# Mutating a minibinder against a response regulator receiver protein

The target is a response regulator receiver protein from the bacterial family Burkholderiaceae.

Target sequence: MKSKRSPATIAVVDDDESIRMAISNLLRSANWHAIVYESANHLLVDASRSQPNLVIADIHMPGMDGFALLESIKLWQRPSPVIFITAYATQQLFEKAQASRAAGFFSKPVDGVRLLALIGEILQT

Starting minibinder, 63 residues: SLLEKFRKAIRLLADPARKGYPARDVRALVEVKRGILRQRASELSPEERREVEEMLREVEEAL

Co-folded model of the target and the binder:
């Protein structure tokens, strides 16, 4: 009798409001719950109450960057997959993301079709 | 290992503290990690738990 139809919750972490809104609108159009955070700190504090099923995070943010966020998430009992986005996609940054076992890596502006496809693959929906 | 995951996460937390990230925010993140440590304590030896606690204390002392 357990419902398995609750939409997954996806956290979007970016200090740029226009990016948070664009990605959240895209996710909601695909019937996912989106929660936006302006910083990694806000996500990590809020996640003590409710962990998202997937995290989309900018790499370069004031304070805690995306890599530090990823390493903090790895401490969770059930670590959420992390997809990185960045305005400064270089081969070296991509290789660092792969070595850290990020679930995805996108340059800005984010290709919405490819982002949604990857999320669907990760969440098996 | 869980210990190595704590080491890596705490080292990366310490970098924002040294770059002027607000002390209040760093303290909140330290407390989040203490909560995780309590939840997962059985996966660590007492010595490993003490190491993690010491690393967290060191972050706080740097604030």
């Amino acid at each position: 009798m357990k419902s398995k139809r609750s939409p997954a919750t996806i956290a979007v972490v970016d200090d740029d409001e226009s990016i948070r809104m664009a990605i959240s609108n895209l996710l909601r159009s695909a019937n996912w719950h989106a929660i936006v955070y302006e910083s990694a700190n806000h996500l990590l504090v809020d996640a003590s109450r409710s962990q998202p099923n997937l995290v989309i995070a900018d790499i370069h943010m004031p304070g805690m960057d995306g890599f530090a966020l990823l390493e903090s998430i790895k401490l969770w009992q059930r670590p959420s997959p992390v997809i990185f986005i960045t305005a400064y996609a270089t081969q070296q940054l991509f290789e660092k993301a792969q070595a850290s076992r990020a679930a995805g890596f996108f340059s800005k502006p984010v290709d919405g079709v490819r982002l949604l496809a990857l999320i669907g693959e990760i969440l098996q929906t | 290992s869980l210990l190595e995951k704590f080491r890596k996460a705490i080292r990366l937390l310490a970098d924002p503290a040294r770059k002027g990230y607000p002390a209040r925010d760093v303290r909140a993140l330290v407390e989040v990690k203490r909560g995780i440590l309590r939840q997962r304590a059985s996966e660590l030896s007492p010595e490993e738990r003490r190491e993690v606690e010491e690393m967290l204390r060191e972050v706080e002392e740097a604030l």

The site on the target combines hydrophobic residues (Leu44, Val45, Met64, Ala68, Leu75) with polar ones (Asn41, Glu71, Ser72, Gln77) and a loop glycine, Gly63. The binder meets it with two helices and the loop between them.

All structures and binding effects described here are computed, and none has been measured. Each variant is compared with the parent, the best design up to that point. Mutations are always in the binder, and target residues are identified as such.

## Leu2 to Gln and Val32 to Leu

Leu2, in the first helix, grazes target Leu75, while Val32, in the second, rests against target Val45. The pair gives a large predicted loss, and the variant cannot be placed reliably on the target. Neither mutation can be singled out as the cause.

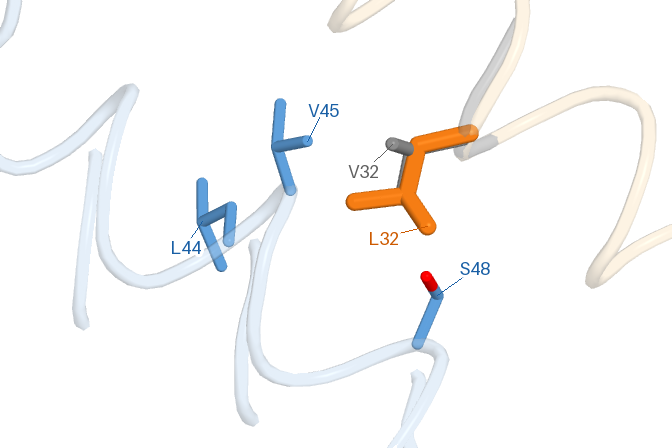
Val32 to Leu, overlaid on the parent's pose, with the old side chain gray, the new one orange and target Leu44, Val45 and Ser48 blue. Dashes in these pictures mark polar contacts in a single prediction; only those that persist from model to model count as bonds in the text.

## Leu29 to Tyr

Leu29, in the second helix, sits against target Asn41 and Leu44. With tyrosine here, predicted affinity is much lower. No dependable binding arrangement emerges, perhaps because a ring with a polar hydroxyl fits poorly in space that suits leucine.

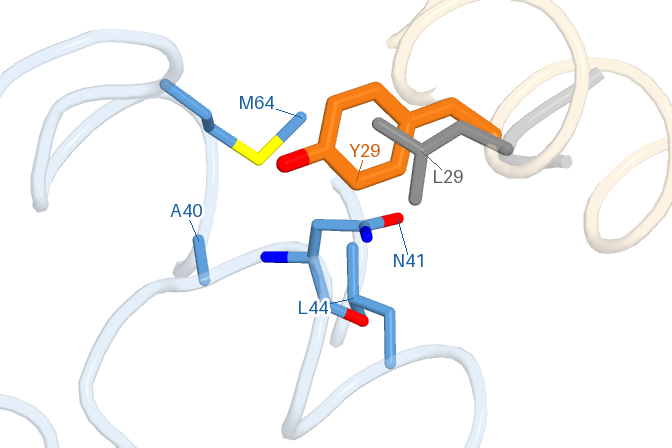
Leu29 to Tyr beside target Ala40, Asn41, Leu44 and Met64.

## Lys5 to Ile and Arg40 to Phe

Lys5, in the first helix, brushes target Lys74 and Leu75. Arg40, in the second, hydrogen-bonds to the backbone of target Leu75 and lies against target Gln77. This variant is predicted to weaken binding greatly, and its placement is uncertain. Phenylalanine cannot supply that hydrogen bond, though either mutation could be responsible.

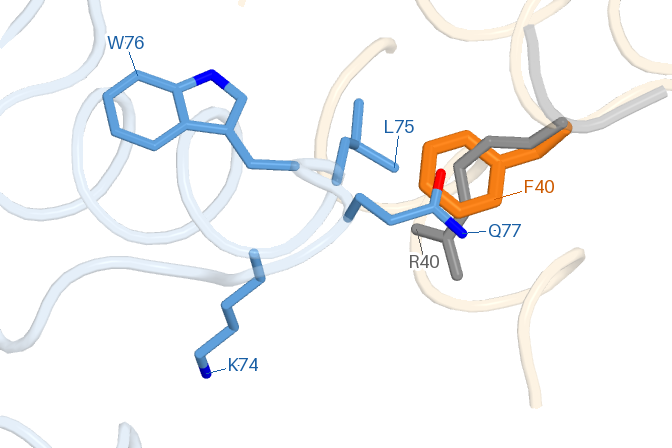
Arg40 to Phe, overlaid on the parent's pose, with target Lys74, Leu75, Trp76 and Gln77.

## Tyr21 to Asn and Val32 to Asp

Tyr21, in the loop, contacts target Gly63, and Val32 contacts target Val45. Predicted affinity is essentially unchanged, so the parent stays. Asn21 still meets target Gly63, whereas Asp32 only skims target Leu44. Elsewhere, Leu29 settles against target Met64 and Lys33 against target Ser72, which may offset the missing valine contact.

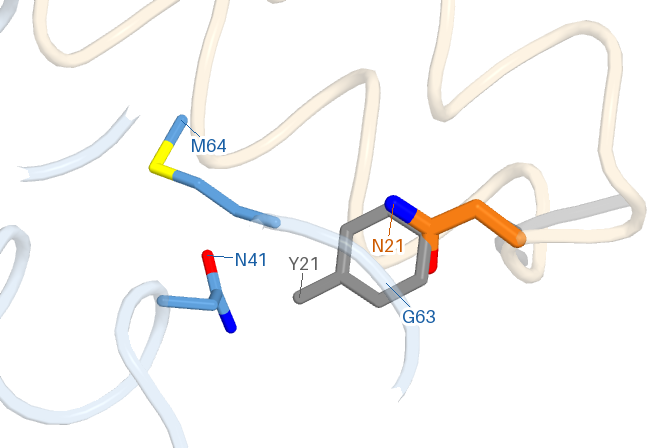
Tyr21 to Asn near target Asn41, Gly63 and Met64.

## Lys8 to Tyr and Asp25 to His

Lys8, in the first helix, forms a salt bridge with target Glu71, and Asp25, in the second, touches target Asn41. The result is a large predicted loss, with no well-defined complex. Neutral tyrosine cannot keep the charge pair, which is one possible contributor.

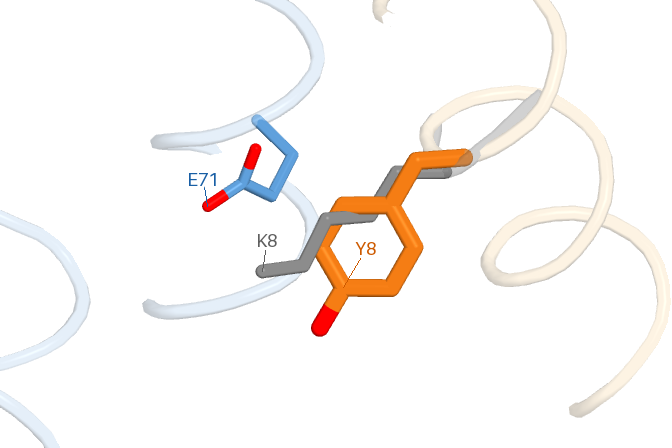
Lys8 to Tyr with target Glu71.

## Lys8 to Tyr and Ile36 to Phe

The same mutation at Lys8, the partner of target Glu71, now accompanies one at Ile36, a second-helix residue leaning on target Leu75. Together they are predicted to diminish binding sharply. The new contacts cannot be assigned, and both the missing charge and crowding by phenylalanine are plausible causes.

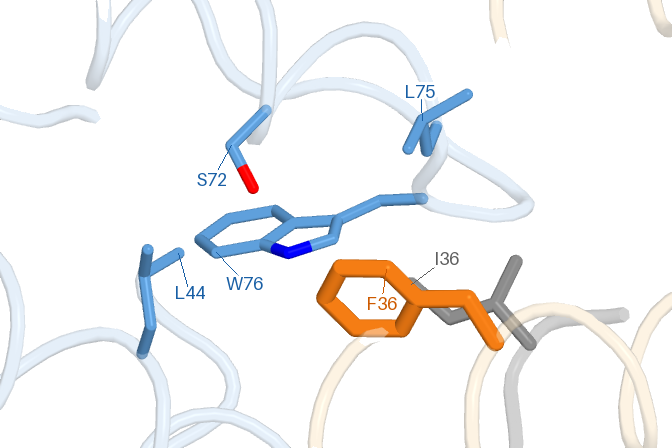
Ile36 to Phe among target Leu44, Ser72, Leu75 and Trp76.

## Leu2 to Trp and Lys8 to His

Leu2 lies just within reach of target Leu75, and Lys8 pairs with target Glu71. Predicted affinity is far lower for this variant, whose docking is unresolved. Histidine is shorter than lysine and mostly uncharged at neutral pH, so it probably replaces it poorly, but the bulky tryptophan may also matter.

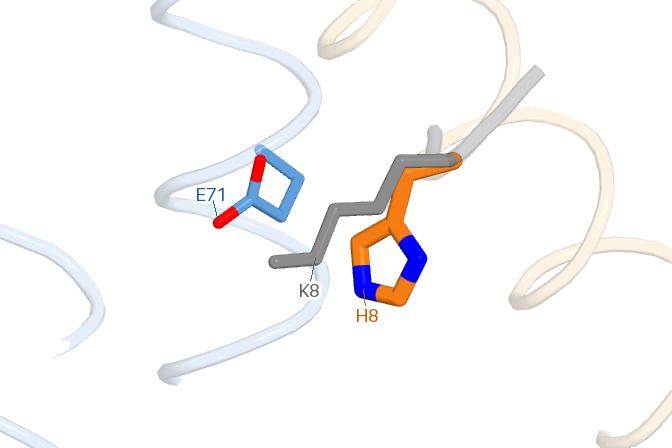
Lys8 to His, overlaid on the parent's pose, with target Glu71.

## Glu43 to His

Glu43, in the second helix, makes only glancing contact with target Gln77. Histidine brings a large predicted loss and leaves the binder without a reliable position. So faint a contact does not explain the result.

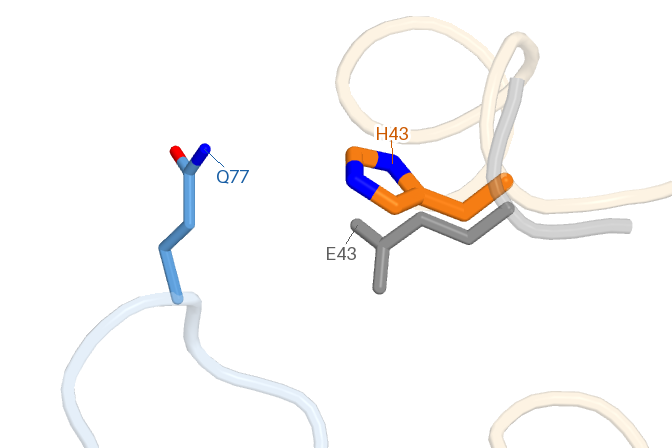
Glu43 to His near target Gln77.

## Phe6 to Tyr and Lys8 to Arg

In the first helix, Phe6 presses against target Leu75 and Lys8 bridges to target Glu71. These mutations are predicted to weaken binding severely, and no trustworthy complex results. Although both are chemically conservative, a hydroxyl beside leucine or a broader charged group could each disturb the fit.

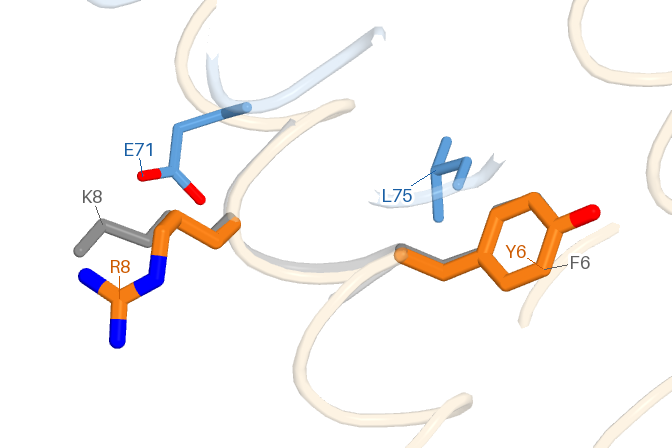
Phe6 to Tyr and Lys8 to Arg with target Glu71 and Leu75.

## Tyr21 to Met

Tyr21 reaches from the binder's loop to target Gly63. Methionine is predicted to strengthen binding, and this variant becomes the parent. Met21 keeps that contact and adds target Met64. A flexible, nonpolar side chain may follow this target loop more easily than a rigid ring does.

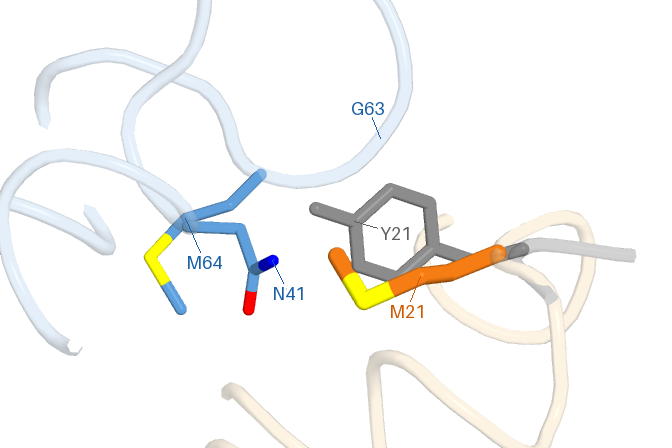
Tyr21 to Met near target Asn41, Gly63 and Met64.

## Arg40 to Met and Glu43 to His

In the new parent, Arg40 hydrogen-bonds to the backbones of target Leu75 and Trp76 and contacts target Gln77, which Glu43 grazes. The predicted loss is large, and the binding geometry is uncertain. Methionine cannot make those bonds, but Glu43 to His is already costly alone in the starting design.

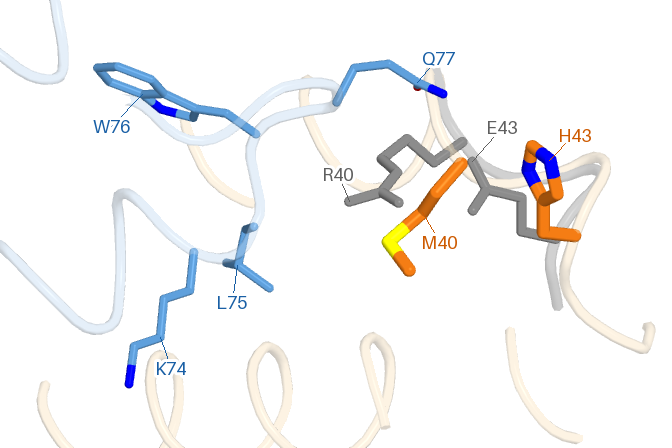
Arg40 to Met and Glu43 to His, overlaid on the parent's pose, with target Lys74 through Gln77.

## Leu29 to Ile and Arg40 to Met

Leu29 touches target Asn41 and Leu44, while Arg40 holds the target backbone at Leu75 and Trp76. Predicted affinity is much lower, with no settled orientation for the binder. Besides the missing hydrogen bonds, isoleucine's branching close to the backbone may suit position 29 poorly.

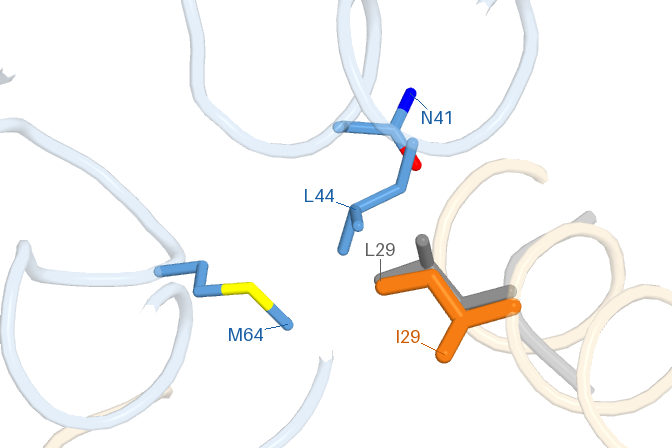
Leu29 to Ile, overlaid on the parent's pose, with target Asn41, Leu44 and Met64.

## Lys8 to Arg and Asp25 to Thr

Lys8 pairs with target Glu71, and Asp25 abuts target Asn41. The variant is predicted to diminish binding greatly. Yet Arg8 keeps the salt bridge and Thr25 still touches target Asn41. Met21 loses target Met64, but the contacts hardly account for a loss this size.

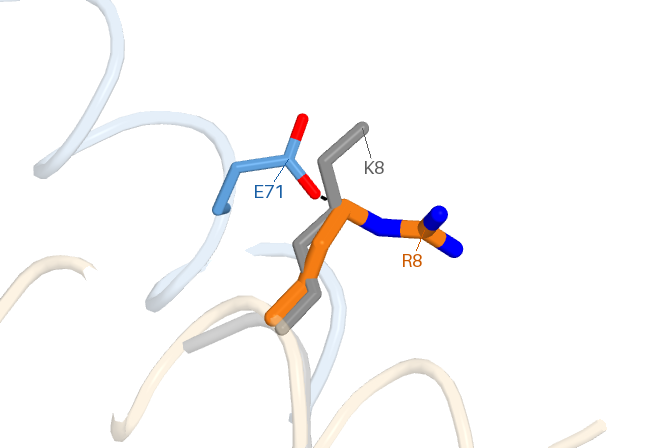
Lys8 to Arg with target Glu71.

## Arg18 to Leu

Arg18, late in the first helix, lightly touches target Gly63 and Ala68. Leucine produces a large predicted loss. Leu18 has no persistent contact with the target. Arginine may help through its charge or by supporting the nearby loop, but the contacts alone leave this open.

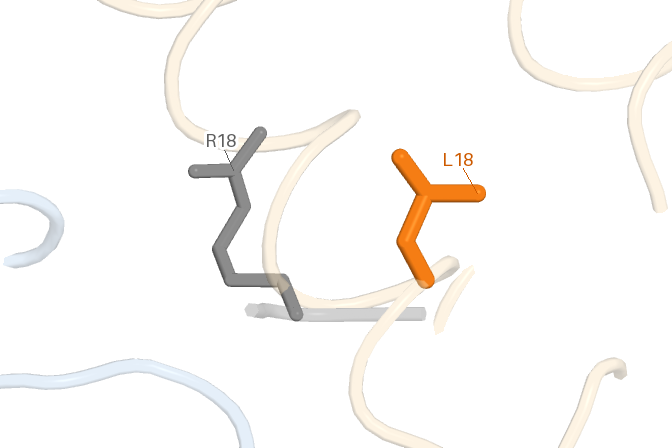
Arg18 to Leu, with the parent overlaid on the variant's pose and no target residue near enough to draw.

## Arg40 to Leu

Arg40 bonds to the target backbone at Leu75 and Trp76 and rests on target Gln77. With leucine, predicted affinity is far lower and the complex is poorly defined. This variant isolates position 40. Like phenylalanine and methionine, leucine has no side-chain hydrogen-bond donor, suggesting that arginine's bonds help anchor the second helix.

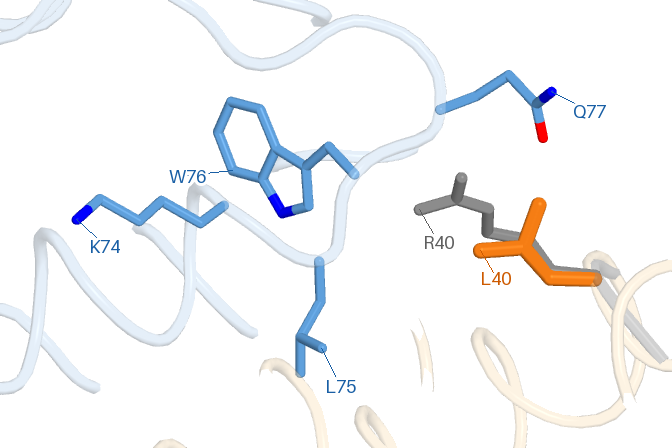
Arg40 to Leu, overlaid on the parent's pose, with target Lys74 through Gln77.

## Pro16 to Ala and Lys33 to Phe

Pro16, in the first helix, has no lasting target contact in this parent. Lys33, in the second, hydrogen-bonds to target Ser72 and touches target Leu75. The pair is predicted to boost binding, and both mutations join Met21 in the parent.

Phe33 gives up the hydrogen bond but lies against target Ser72 and Leu75, while Ala16 skims target Gly63 and Met64. Lys5 now rests on target Lys74, and target Met64 contacts Leu29 instead of Met21. The ring may cover the target's leucine better, and alanine generally favors helices more than proline does, but their contributions cannot be separated.

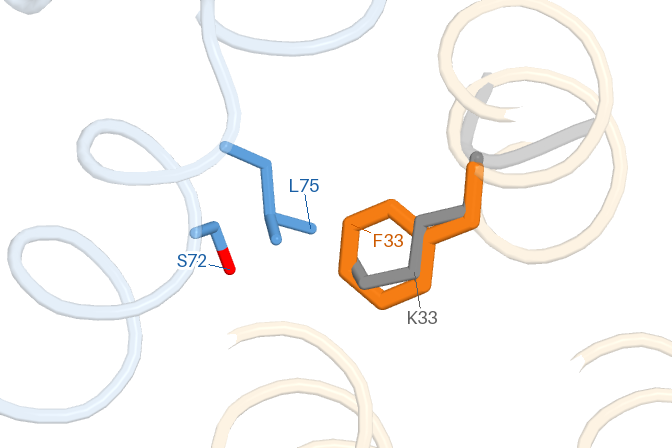
Lys33 to Phe with target Ser72 and Leu75.

## Phe6 to Tyr and Ala16 to Leu

Phe6 sits on target Leu75, and Ala16 brushes target Gly63 and Met64. Predicted affinity is lower, so the parent is retained. Tyr6 keeps its partner, Leu16 reaches target Met64, and Arg40 adds packing against target Trp76. Meanwhile, Leu29 loses target Met64, and Asp25 trades packing against target Asn41 for a backbone hydrogen bond. Leu16 may displace a more useful contact, or the tyrosine hydroxyl may be costly to bury.

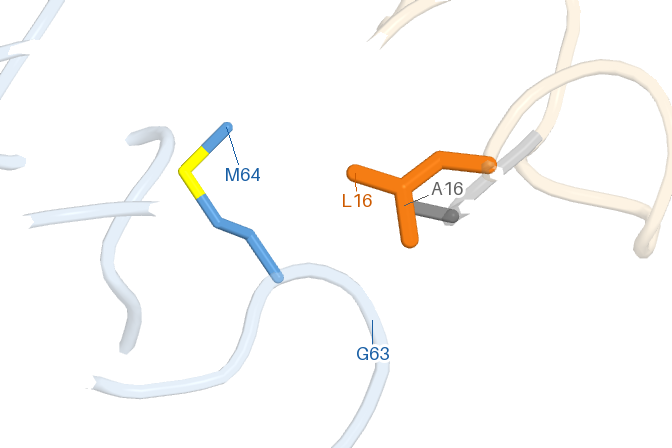
Ala16 to Leu near target Gly63 and Met64.

## Asp25 to Ile and Glu43 to Asp

Asp25 contacts target Asn41, and Glu43 just reaches target Gln77. A large predicted loss follows. Both new residues keep those contacts, but Lys5 loses target Lys74 and Leu29 loses target Met64. This suggests a shift in how the binder sits, which either mutation could cause.

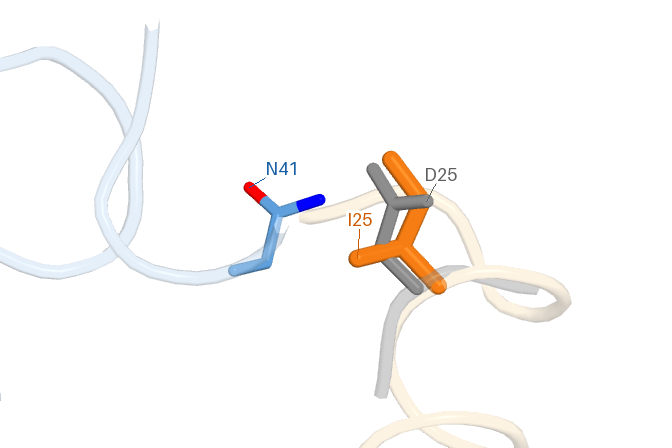
Asp25 to Ile beside target Asn41.

## The final design and what the target wants

The best design carries Pro16 to Ala, Tyr21 to Met and Lys33 to Phe. Its predicted affinity is much higher than the starting design's, and its interface is modelled with confidence.

Final sequence: SLLEKFRKAIRLLADAARKGMPARDVRALVEVFRGILRQRASELSPEERREVEEMLREVEEAL

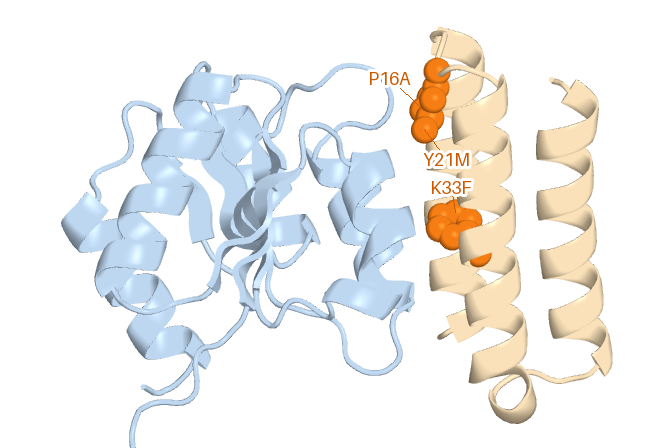
The final complex, with the target pale blue, the binder pale orange and the side chains that differ from the start as orange spheres.

The predictions favor a hydrophobic cluster around target Leu75, made of binder Phe6, Ala9, Phe33 and Ile36. Leu12 covers target Ala68 and Glu71, and Leu29 lies against target Asn41, Leu44 and Met64. Val32 meets target Val45, although one variant replaces it without net predicted cost. In the loop, flexible Met21 is the only mutation with a predicted gain of its own, since Ala16 and Phe33 are supported as a pair.

Among polar contacts, the predictions favor Arg40 as a hydrogen-bond donor to the target backbone at Leu75 and Trp76. They also favor keeping Lys8 opposite target Glu71, though it is never changed alone.

The clearest things to avoid are a nonpolar side chain at binder position 40 and tyrosine at 29. Replacing Phe6 or Asp25 also accompanies predicted losses, always alongside another mutation. Finally, light contact does not make a position free to change: Arg18 to Leu and Glu43 to His are each predicted to weaken binding greatly.